User: The site is on a TerB family tellurite resistance protein from Cyanophyceae, and it mixes greasy helical surface with charged side chains and an aromatic tail. How can an antibody Fv cover the oily parts without burying polar groups that have no partner?

Target sequence: MDIQRPNAQPLSPDDELQLSKLKATIERAIADGRITSQELQSIKAVMWADGKVMPQELDLIRTLIHEKIAKDELIYEWY

Starting Fv: VH: QVQLQQSGAELVRPGTSVKISCKASGYDFTESPLGWVKQRPGHGLEWIGDIHYFFDAQNYNEKFKGKATLTADTSSSTAYMQLSSLTSEDSAVYFCATAYFFHFYWGQGTTLTVSS VL: DIQMTQSSSSFSVSLGDRTTITCKASEDLKKYLAWFQQKPGNAPRLLISGASKLQTGVPSRFSGSGSGKDYTLSITSLQTEDVATYYCQQDIRSIGTFGGGTKLEIK

Predicted structure:
């Protein structure tokens, strides 16, 4: 399914900062190809820090974590 | 303390479905994924799949696609595994498991017997 | 899929002896290998992760070693409570494959 639903307006400077902070947190956590429960908790905390979650943040989680786990490119570290 | 409490033993007929539950306590259920393991006598252990509540996503062992469906209810901190089109090969003990901080936790197991 | 082979399905050993359990993978695991202990009627118990990292609360008579495709769990000074089935598992992939298990019995 190829659905493009662009945001009708540019992200605010605060939203861009939040998105950049989340992306950096995720990239640091997945740098070695593995992600722990502690790192997932830290990512969740960053995403919810301002009490809201943007669609762009959900897209980062989907592309950098979920899709990579499904393709065996990222491994959840159980132990 | 982290605990995973599974539903009780099931005795069911072939061709039916069953839903096994795993209730979590002692931690935030949404902070870690939860996995499911099958154990048949003489066949060892098999990882079925896992569910990641954070983004409502599942990761399945190919062998169990179409057989197992993993869901969760975050309001009750309960994970579910539904097994469909049951045969005698589905008779097993099923475990849920999760990692939280520096430890790996298991449920007590749920025995499923598929018998005519 | 990565195949995990434990060549011995069972051992009979004497109390106090040293024993080893082997696990062979079809691919290089880069030490992403775990060992579990399971007694009848119980859930498995994680003993070792990362091929050699002993888990908290596991007796020091347990140790793990190996690299590449070949891994070993060692138990020194075998105790009665060590009678169990032992499984290796690769965790280099998102779906971890278990070995077939090795049952340890006292002579």
């Amino acid at each position: 399914m190829d659905i493009q639903r662009p945001n009708a307006q540019p992200l605010s400077p605060d939203d861009e900062l939040q998105l950049s902070k989340l992306k950096a947190t995720i990239e640091r956590a997945i740098a070695d190809g593995r992600i722990t429960s502690q790192e997932l908790q830290s990512i969740k905390a960053v995403m919810w820090a301002d009490g809201k979650v943007m669609p762009q943040e959900l897209d980062l989680i989907r592309t950098l974590i979920h899709e990579k786990i499904a393709k065996d490119e990222l491994i959840y570290e159980w132990y | 303390q982290v605990q995973l409490q599974q539903s009780g033993a099931e005795l069911v007929r072939p061709g039916t479905s069953v839903k096994i539950s795993c209730k979590a306590s002692g931690y935030d259920f949404t902070e870690s994924p939860l996995g499911w393991v099958k154990q048949r006598p003489g066949h060892g252990l098999e990882w079925i799949g896992d569910i990641h509540y954070f983004f409502d996503a599942q990761n399945y062992n190919e062998k169990f696609k179409g057989k197992a469906t993993l869901t969760a209810d975050t309001s009750s901190s309960t994970a579910y595994m539904q097994l469909s089109s049951l045969t005698s090969e589905d008779s097993a003990v099923y475990f849920c498991a999760t990692a939280y901080f520096f430890h790996f936790y298991w449920g007590q197991g749920t025995t499923l017997t598929v018998s005519s | 899929d990565i195949q995990m082979t434990q060549s011995s399905s069972s051992f009979s050993v004497s109390l106090g002896d040293r024993t080893t359990i082997t696990c062979k993978a079809s691919e290089d695991l880069k030490k992403y290998l775990a060992w579990f202990q399971q007694k009848p009627g119980n859930a498995p118990r994680l003993l070792i992760s990362g091929a050699s990292k002993l888990q908290t609360g596991v007796p020091s008579r347990f140790s793990g070693s190996g690299s590449g495709k070949d891994y070993t769990l060692s138990i020194t000074s075998l105790q009665t409570e060590d009678v169990a089935t032992y499984y290796c598992q690769q965790d280099i992939r998102s779906i971890g494959t278990f070995g077939g298990g090795t049952k340890l019995e006292i002579k």

Model: The structures and outcomes discussed here are all predictions, and none rests on a binding measurement. Numbering runs sequentially along each chain, and antibody residues are labelled heavy or light.

At the start, both chains surround the target's tail, Y76, W78 and Y79. Heavy F54 and F55 lie against its helices, while the light chain's CDR-L3 pairs with target R34 and D72. Each variant is compared with the baseline, the best design up to that point.

User: What does heavy L34M/F104L do?

Model: Predicted binding is improved, and this becomes the baseline. Position 34, in CDR-H1, only grazes target W78 with either side chain. In CDR-H3, heavy F104 rests against target W78 and Y79, while leucine keeps only W78 in this model. Light D91 gains a hydrogen bond to target Y79. A smaller side chain may let the tail settle better, but the edits are not tested separately.

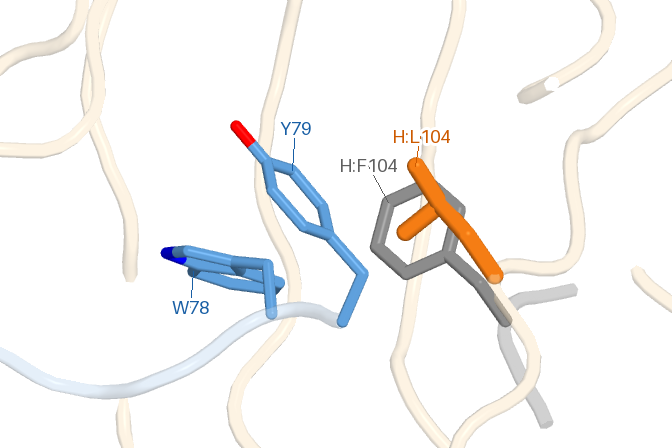
Heavy F104L beside target W78 and Y79, with the old side chain gray, the new one orange and target residues blue. These views use one predicted model apiece and draw its polar contacts as dashes; the discussion ignores those that don't recur across predictions.

User: And heavy D50R/A97G?

Model: It is predicted to bind far worse, with no reliable placement on the target. Heavy D50 in CDR-H2 lies against target W78, which heavy A97 at the base of CDR-H3 just brushes. A long, positive arginine could crowd the tryptophan, and glycine could loosen the loop. Either might be responsible.

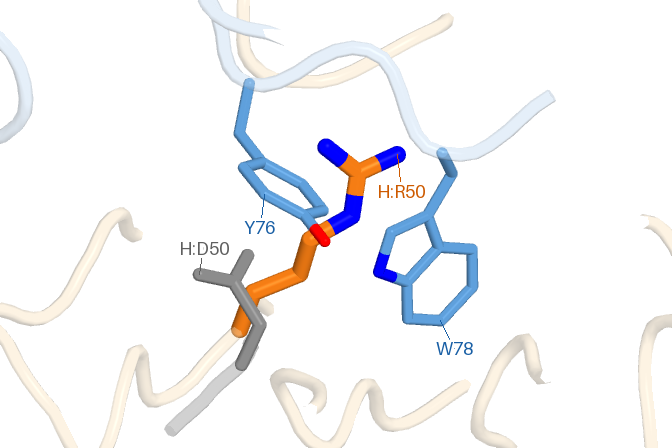
Heavy D50R with target Y76 and W78.

User: What about heavy E31D?

Model: Predicted binding is improved, so the edit is carried forward. In CDR-H1, the glutamate leans on target Q41. Aspartate keeps that contact and adds a salt bridge to target K44. The charge is the same, so the benefit plausibly comes from how a shorter side chain fits beside this helix.

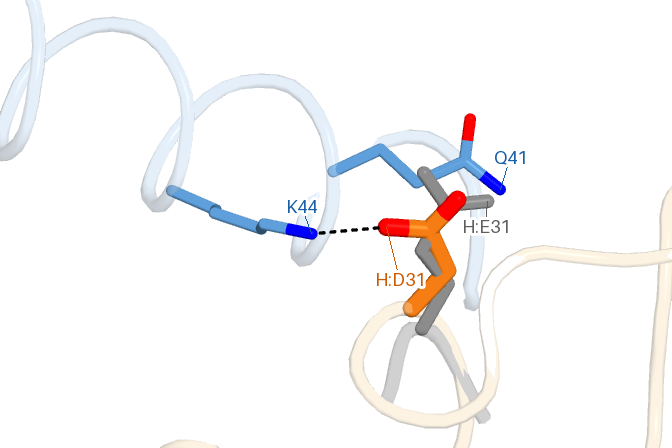
Heavy E31D with target Q41 and K44.

User: How does heavy S32D/G35D fare?

Model: Predicted binding is greatly reduced, and no dependable complex emerges. Around CDR-H1, heavy S32 sits at the fringe of target S37 and Y76, and heavy G35 at the fringe of W78. Both edits add bulk and charge where there may be little room or water, though their separate effects are unknown.

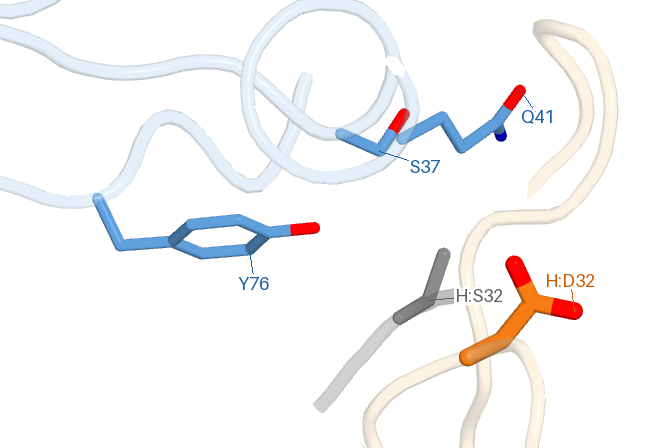
Heavy S32D laid onto the earlier design's pose, with target S37, Q41 and Y76.

User: What happens with heavy N59A and light S94Y together?

Model: This variant is predicted to bind much worse, and its position on the target is uncertain. Heavy N59 in CDR-H2 contacts target I69. Light S94 in CDR-L3 hydrogen-bonds to target D72 and the backbone of I69. Alanine shortens the heavy chain's reach, and a rigid tyrosine ring may not fit the light chain's polar contacts, but neither can be singled out.

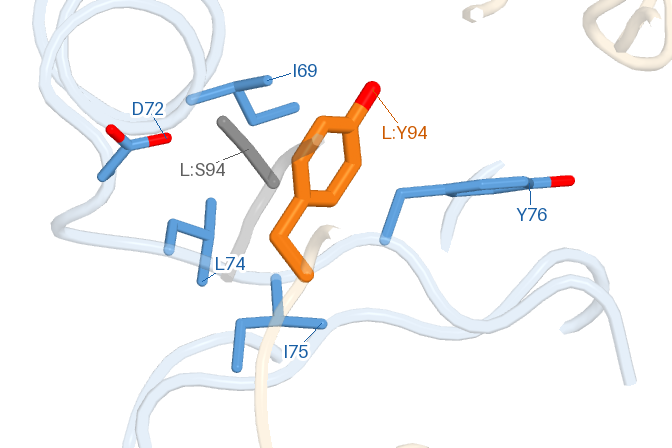
Light S94Y with target I69, D72, L74, I75 and Y76.

User: What about heavy D31S/F101L?

Model: Predicted binding is essentially unchanged, and the baseline stays. Serine gives up the salt bridge to target K44 but hydrogen-bonds to Q41. In CDR-H3, heavy F101 only skims target S37, Q38 and Q41 in this baseline, and leucine skims just S37, so there may be little packing to lose.

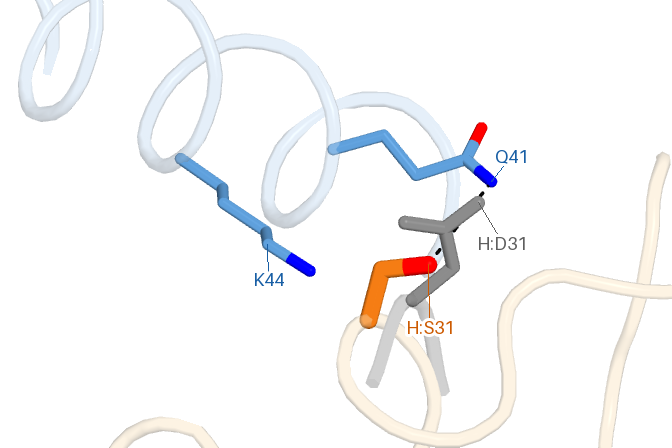
Heavy D31S with target Q41 and K44.

User: And heavy D31S alone?

Model: Again, predicted binding is about the same, so heavy D31 stays. Serine touches target Q41, this time without a hydrogen bond, and the K44 salt bridge is absent. That bridge therefore seems dispensable. Aspartate beats glutamate and serine matches aspartate, which points to short length more than charge.

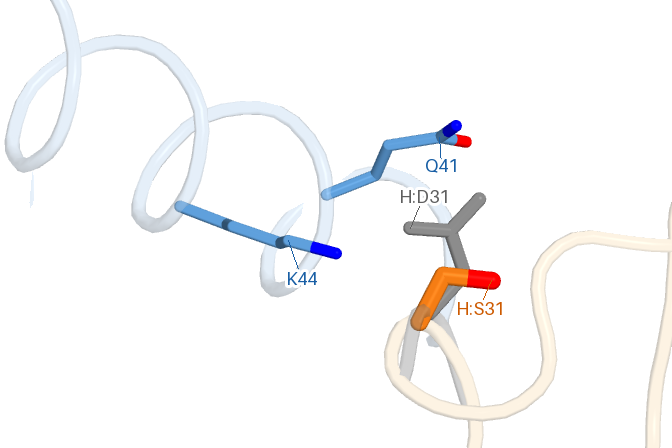
Heavy D31S with target Q41 and K44.

User: What is the effect of heavy P33A?

Model: Predicted binding is sharply reduced. This CDR-H1 proline sits against target Y76 and W78, and so does the alanine. Elsewhere, heavy D31 leaves target Q41, and light R93 and S94 lose contacts with target D72 and I69. The local contacts do not explain so large a drop. Proline may hold the loop in shape while offering a snug surface to the aromatic rings.

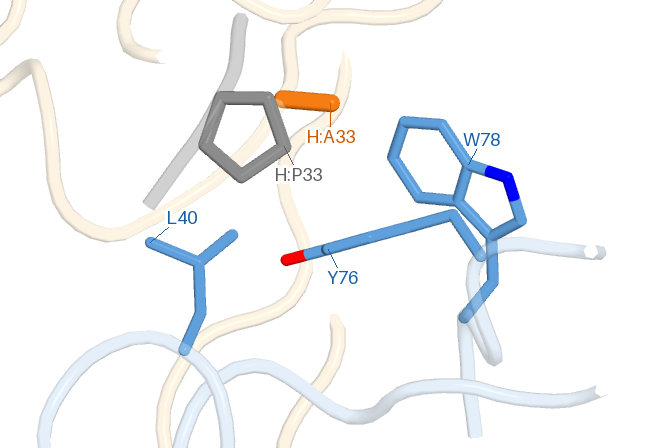
Heavy P33A with target L40, Y76 and W78.

User: How about heavy S32W?

Model: It is predicted to bind far worse. Where serine makes only glancing contact, tryptophan presses on target S37 and Q41. Heavy F54 and F55 gain contacts too, but heavy D28 and T30 lose their bonds to target K44, and heavy D31 loses Q41. The large ring probably displaces the neighbouring part of CDR-H1.

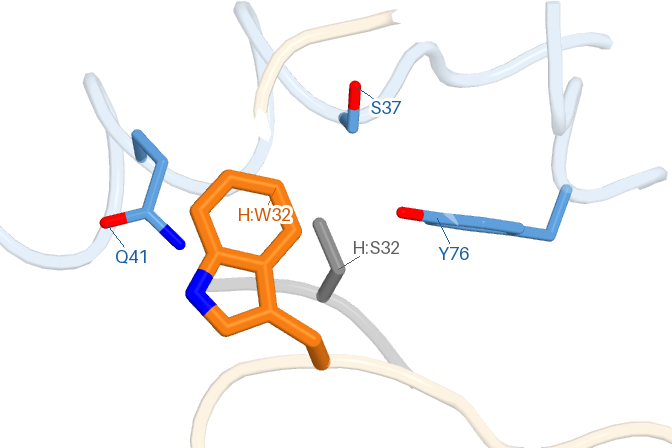
Heavy S32W with target S37, Q41 and Y76.

User: What does light D91Y/R93K do?

Model: Predicted binding is reduced. In CDR-L3, light D91 forms a salt bridge with target R34 and a hydrogen bond with Y79. Tyrosine loses both, while keeping the backbone bond to R34 and the packing on Y79. Light R93 lies against target D72, whereas lysine merely brushes I75. Heavy L104 also comes away from target W78. The lost polar pairing is a plausible cause, though the edits are not separated.

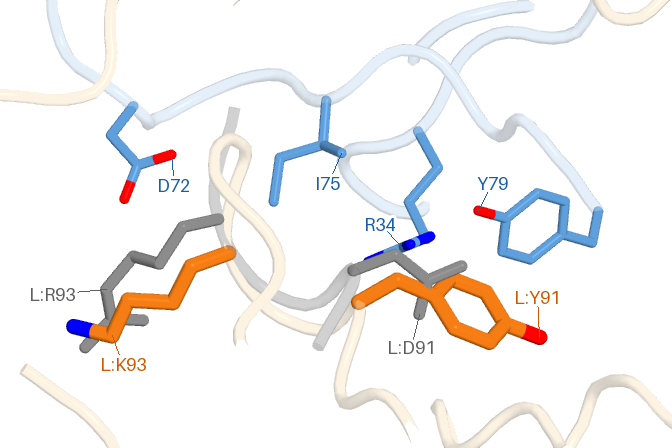
Light D91Y/R93K with target R34, D72, I75 and Y79.

User: And heavy F55I?

Model: This variant is predicted to bind worse. The CDR-H2 phenylalanine spans target L40, I43, I61 and I65, while isoleucine reaches only I61 and I65. Light F36 also loses target Y79. In this baseline's pose, the shorter, branched side chain seems to cover the hydrophobic patch less well.

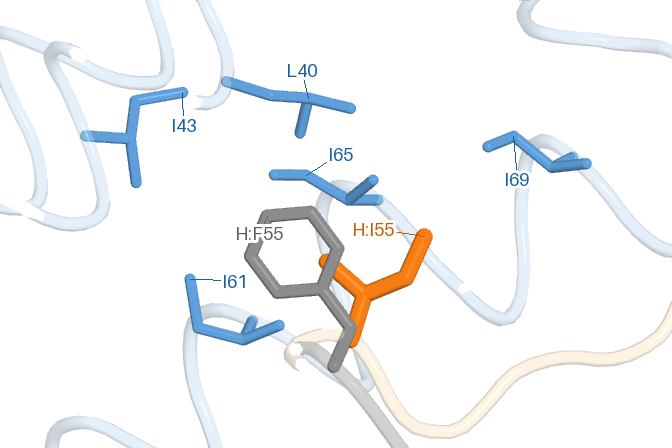
Heavy F55I with target L40, I43, I61, I65 and I69.

User: What about heavy A99E with light S94K?

Model: Predicted binding is improved, and both edits join the baseline. In CDR-H3, glutamate keeps alanine's packing on target Y76 and W78 and adds hydrogen bonds to S37 and Y76. Light K94 still bonds to the backbone of target I69, and trades serine's hydrogen bonds to D72 for a salt bridge. Heavy D28 and T30 let go of target K44, while heavy F54 gains L40 and heavy F55 gains I35. Each new charge finds a polar partner, which may explain the gain, but the credit belongs to the pair.

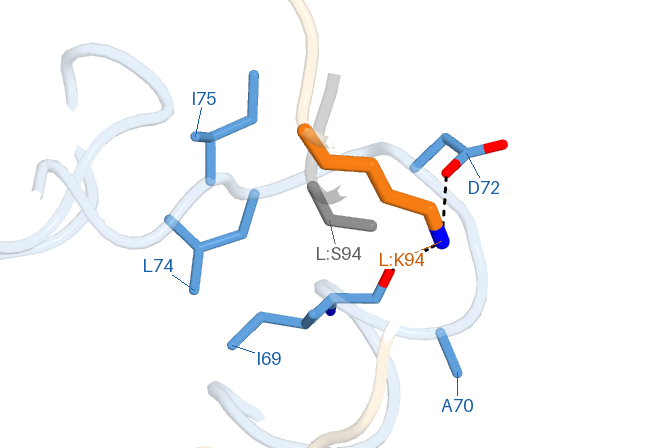
Light S94K with target I69, A70, D72, L74 and I75.

User: How does heavy F55I fare on this baseline?

Model: Here predicted binding is about unchanged, and the edit is not kept. Phenylalanine now touches target I35, L40, I65 and Y76. Isoleucine keeps L40, I65 and a backbone hydrogen bond to H66. Heavy H52 picks up target L40, and heavy F101 gains a backbone bond to target S37, which may compensate. The cost of this edit appears to depend on its surroundings.

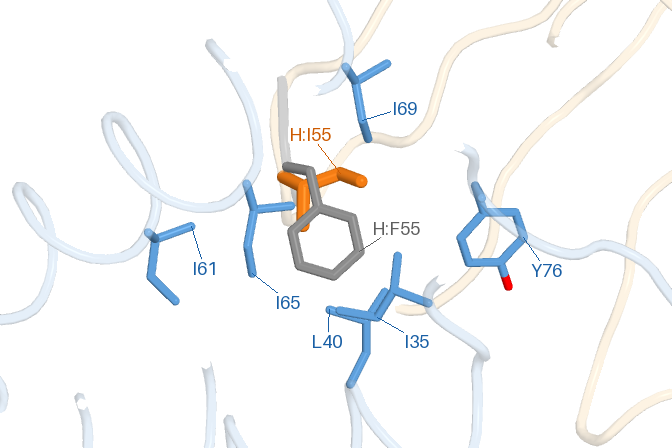
Heavy F55I with target I35, L40, I61, I65, I69 and Y76.

User: What happens with heavy S32Y?

Model: Predicted binding is reduced. Serine has no consistent target contact in this baseline, while tyrosine reaches target S37. CDR-H2 rearranges, with heavy F54 gaining a backbone bond to target H66 and heavy D56 losing one. As with tryptophan, extra contact brings no benefit, suggesting that this position needs to stay small.

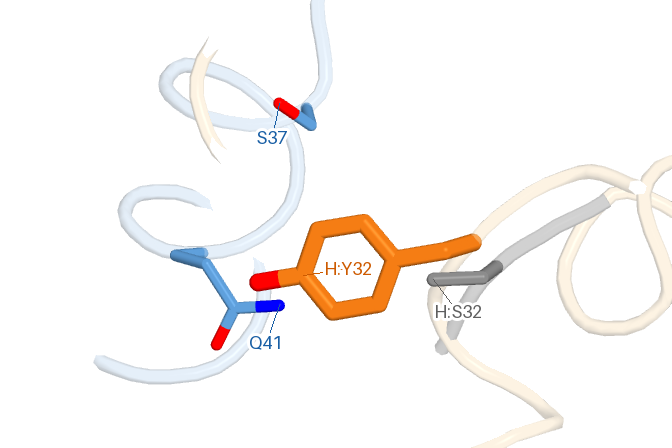
Heavy S32Y with target S37 and Q41.

User: And heavy F55M with light Y32I?

Model: The pair is predicted to bind much worse. Methionine keeps target L40 and I65 and adds I69, but loses I35 and Y76. In CDR-L1, isoleucine contacts target R34 as tyrosine does, though it has no ring to lay against the arginine. Heavy D31 loses packing on target K44, and heavy D56 its bond to target H66. Since heavy F55I sheds the same I35 and Y76 contacts harmlessly, their loss alone is an unlikely explanation, and the cause remains open.

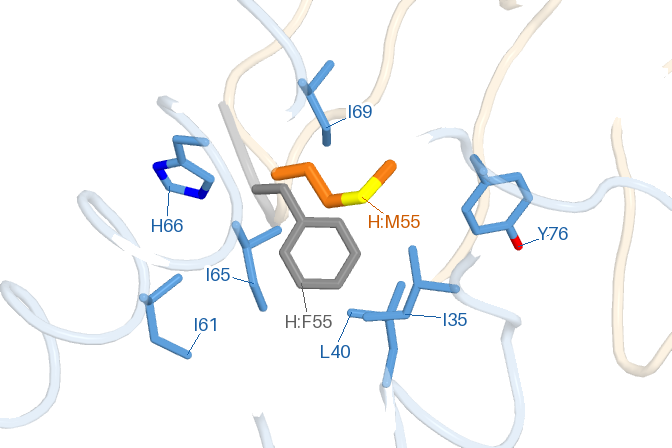
Heavy F55M with target I35, L40, I61, I65, H66, I69 and Y76.

User: What does heavy F102G do?

Model: It leaves predicted binding roughly unchanged, so the baseline stands. This CDR-H3 phenylalanine rests on target T36, while glycine only grazes S37, W78 and Y79. The ring apparently contributes little.

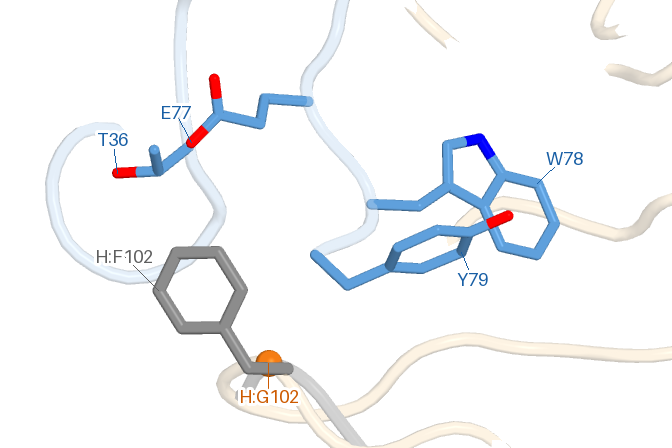
Heavy F102G with target T36, E77, W78 and Y79.

User: How about heavy F55N/F102Y?

Model: Predicted binding is greatly reduced, with no trustworthy pose. Asparagine puts a polar amide where heavy F55 meets target I35, L40, I65 and Y76, and tyrosine adds a hydroxyl to the ring beside target T36. Spoiling the hydrophobic contact seems the likelier cause, but neither edit is tested alone.

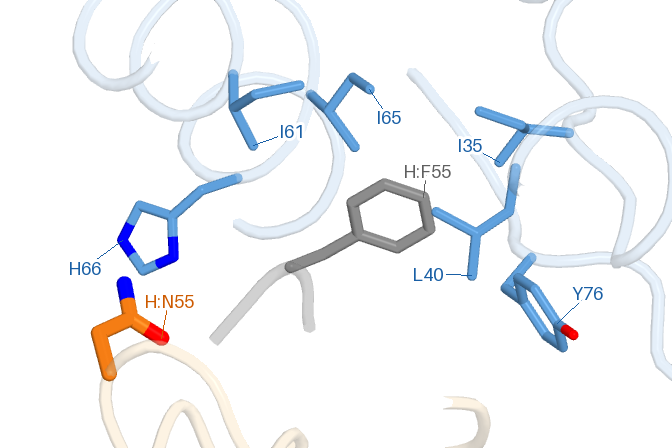
Heavy F55N laid onto the earlier design's pose, with target I35, L40, I61, I65, H66 and Y76.

User: Which design comes out best, and what does this target want?

Model: The best carries heavy E31D/L34M/A99E/F104L and light S94K. It is predicted to bind far better than the start, and its interface is modelled with confidence.

Final Fv: VH: QVQLQQSGAELVRPGTSVKISCKASGYDFTDSPMGWVKQRPGHGLEWIGDIHYFFDAQNYNEKFKGKATLTADTSSSTAYMQLSSLTSEDSAVYFCATEYFFHLYWGQGTTLTVSS VL: DIQMTQSSSSFSVSLGDRTTITCKASEDLKKYLAWFQQKPGNAPRLLISGASKLQTGVPSRFSGSGSGKDYTLSITSLQTEDVATYYCQQDIRKIGTFGGGTKLEIK

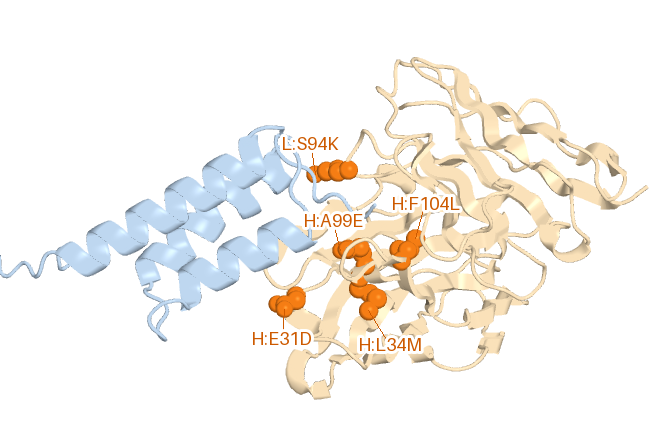
The whole final complex, with the target pale blue, the binder pale orange and side chains that differ from the start as orange spheres.

The predictions favor a close fit around the target's aromatic tail. Heavy P33, W47, D50, H52, E99 and L104 line target Y76 and W78, while light A34, F36, L46, S49, Q89 and D91 enclose target Y79. On the helices, they favor hydrophobic side chains at heavy 54 and 55, with phenylalanine the safest choice at 55.

Polar groups do well where they have partners: heavy E99 with target S37 and Y76, and light K94 with target D72, though these are supported only as a pair. Heavy 31 suits a short polar side chain, and heavy 101 and 102 appear tolerant of smaller ones.

The predictions argue against enlarging heavy S32 or swapping heavy P33 for alanine. On the weaker evidence of combined edits, they also discourage new charged bulk near target W78, a polar residue at heavy 55, tyrosine at light 91 or 94, and loss of the ring at light 32.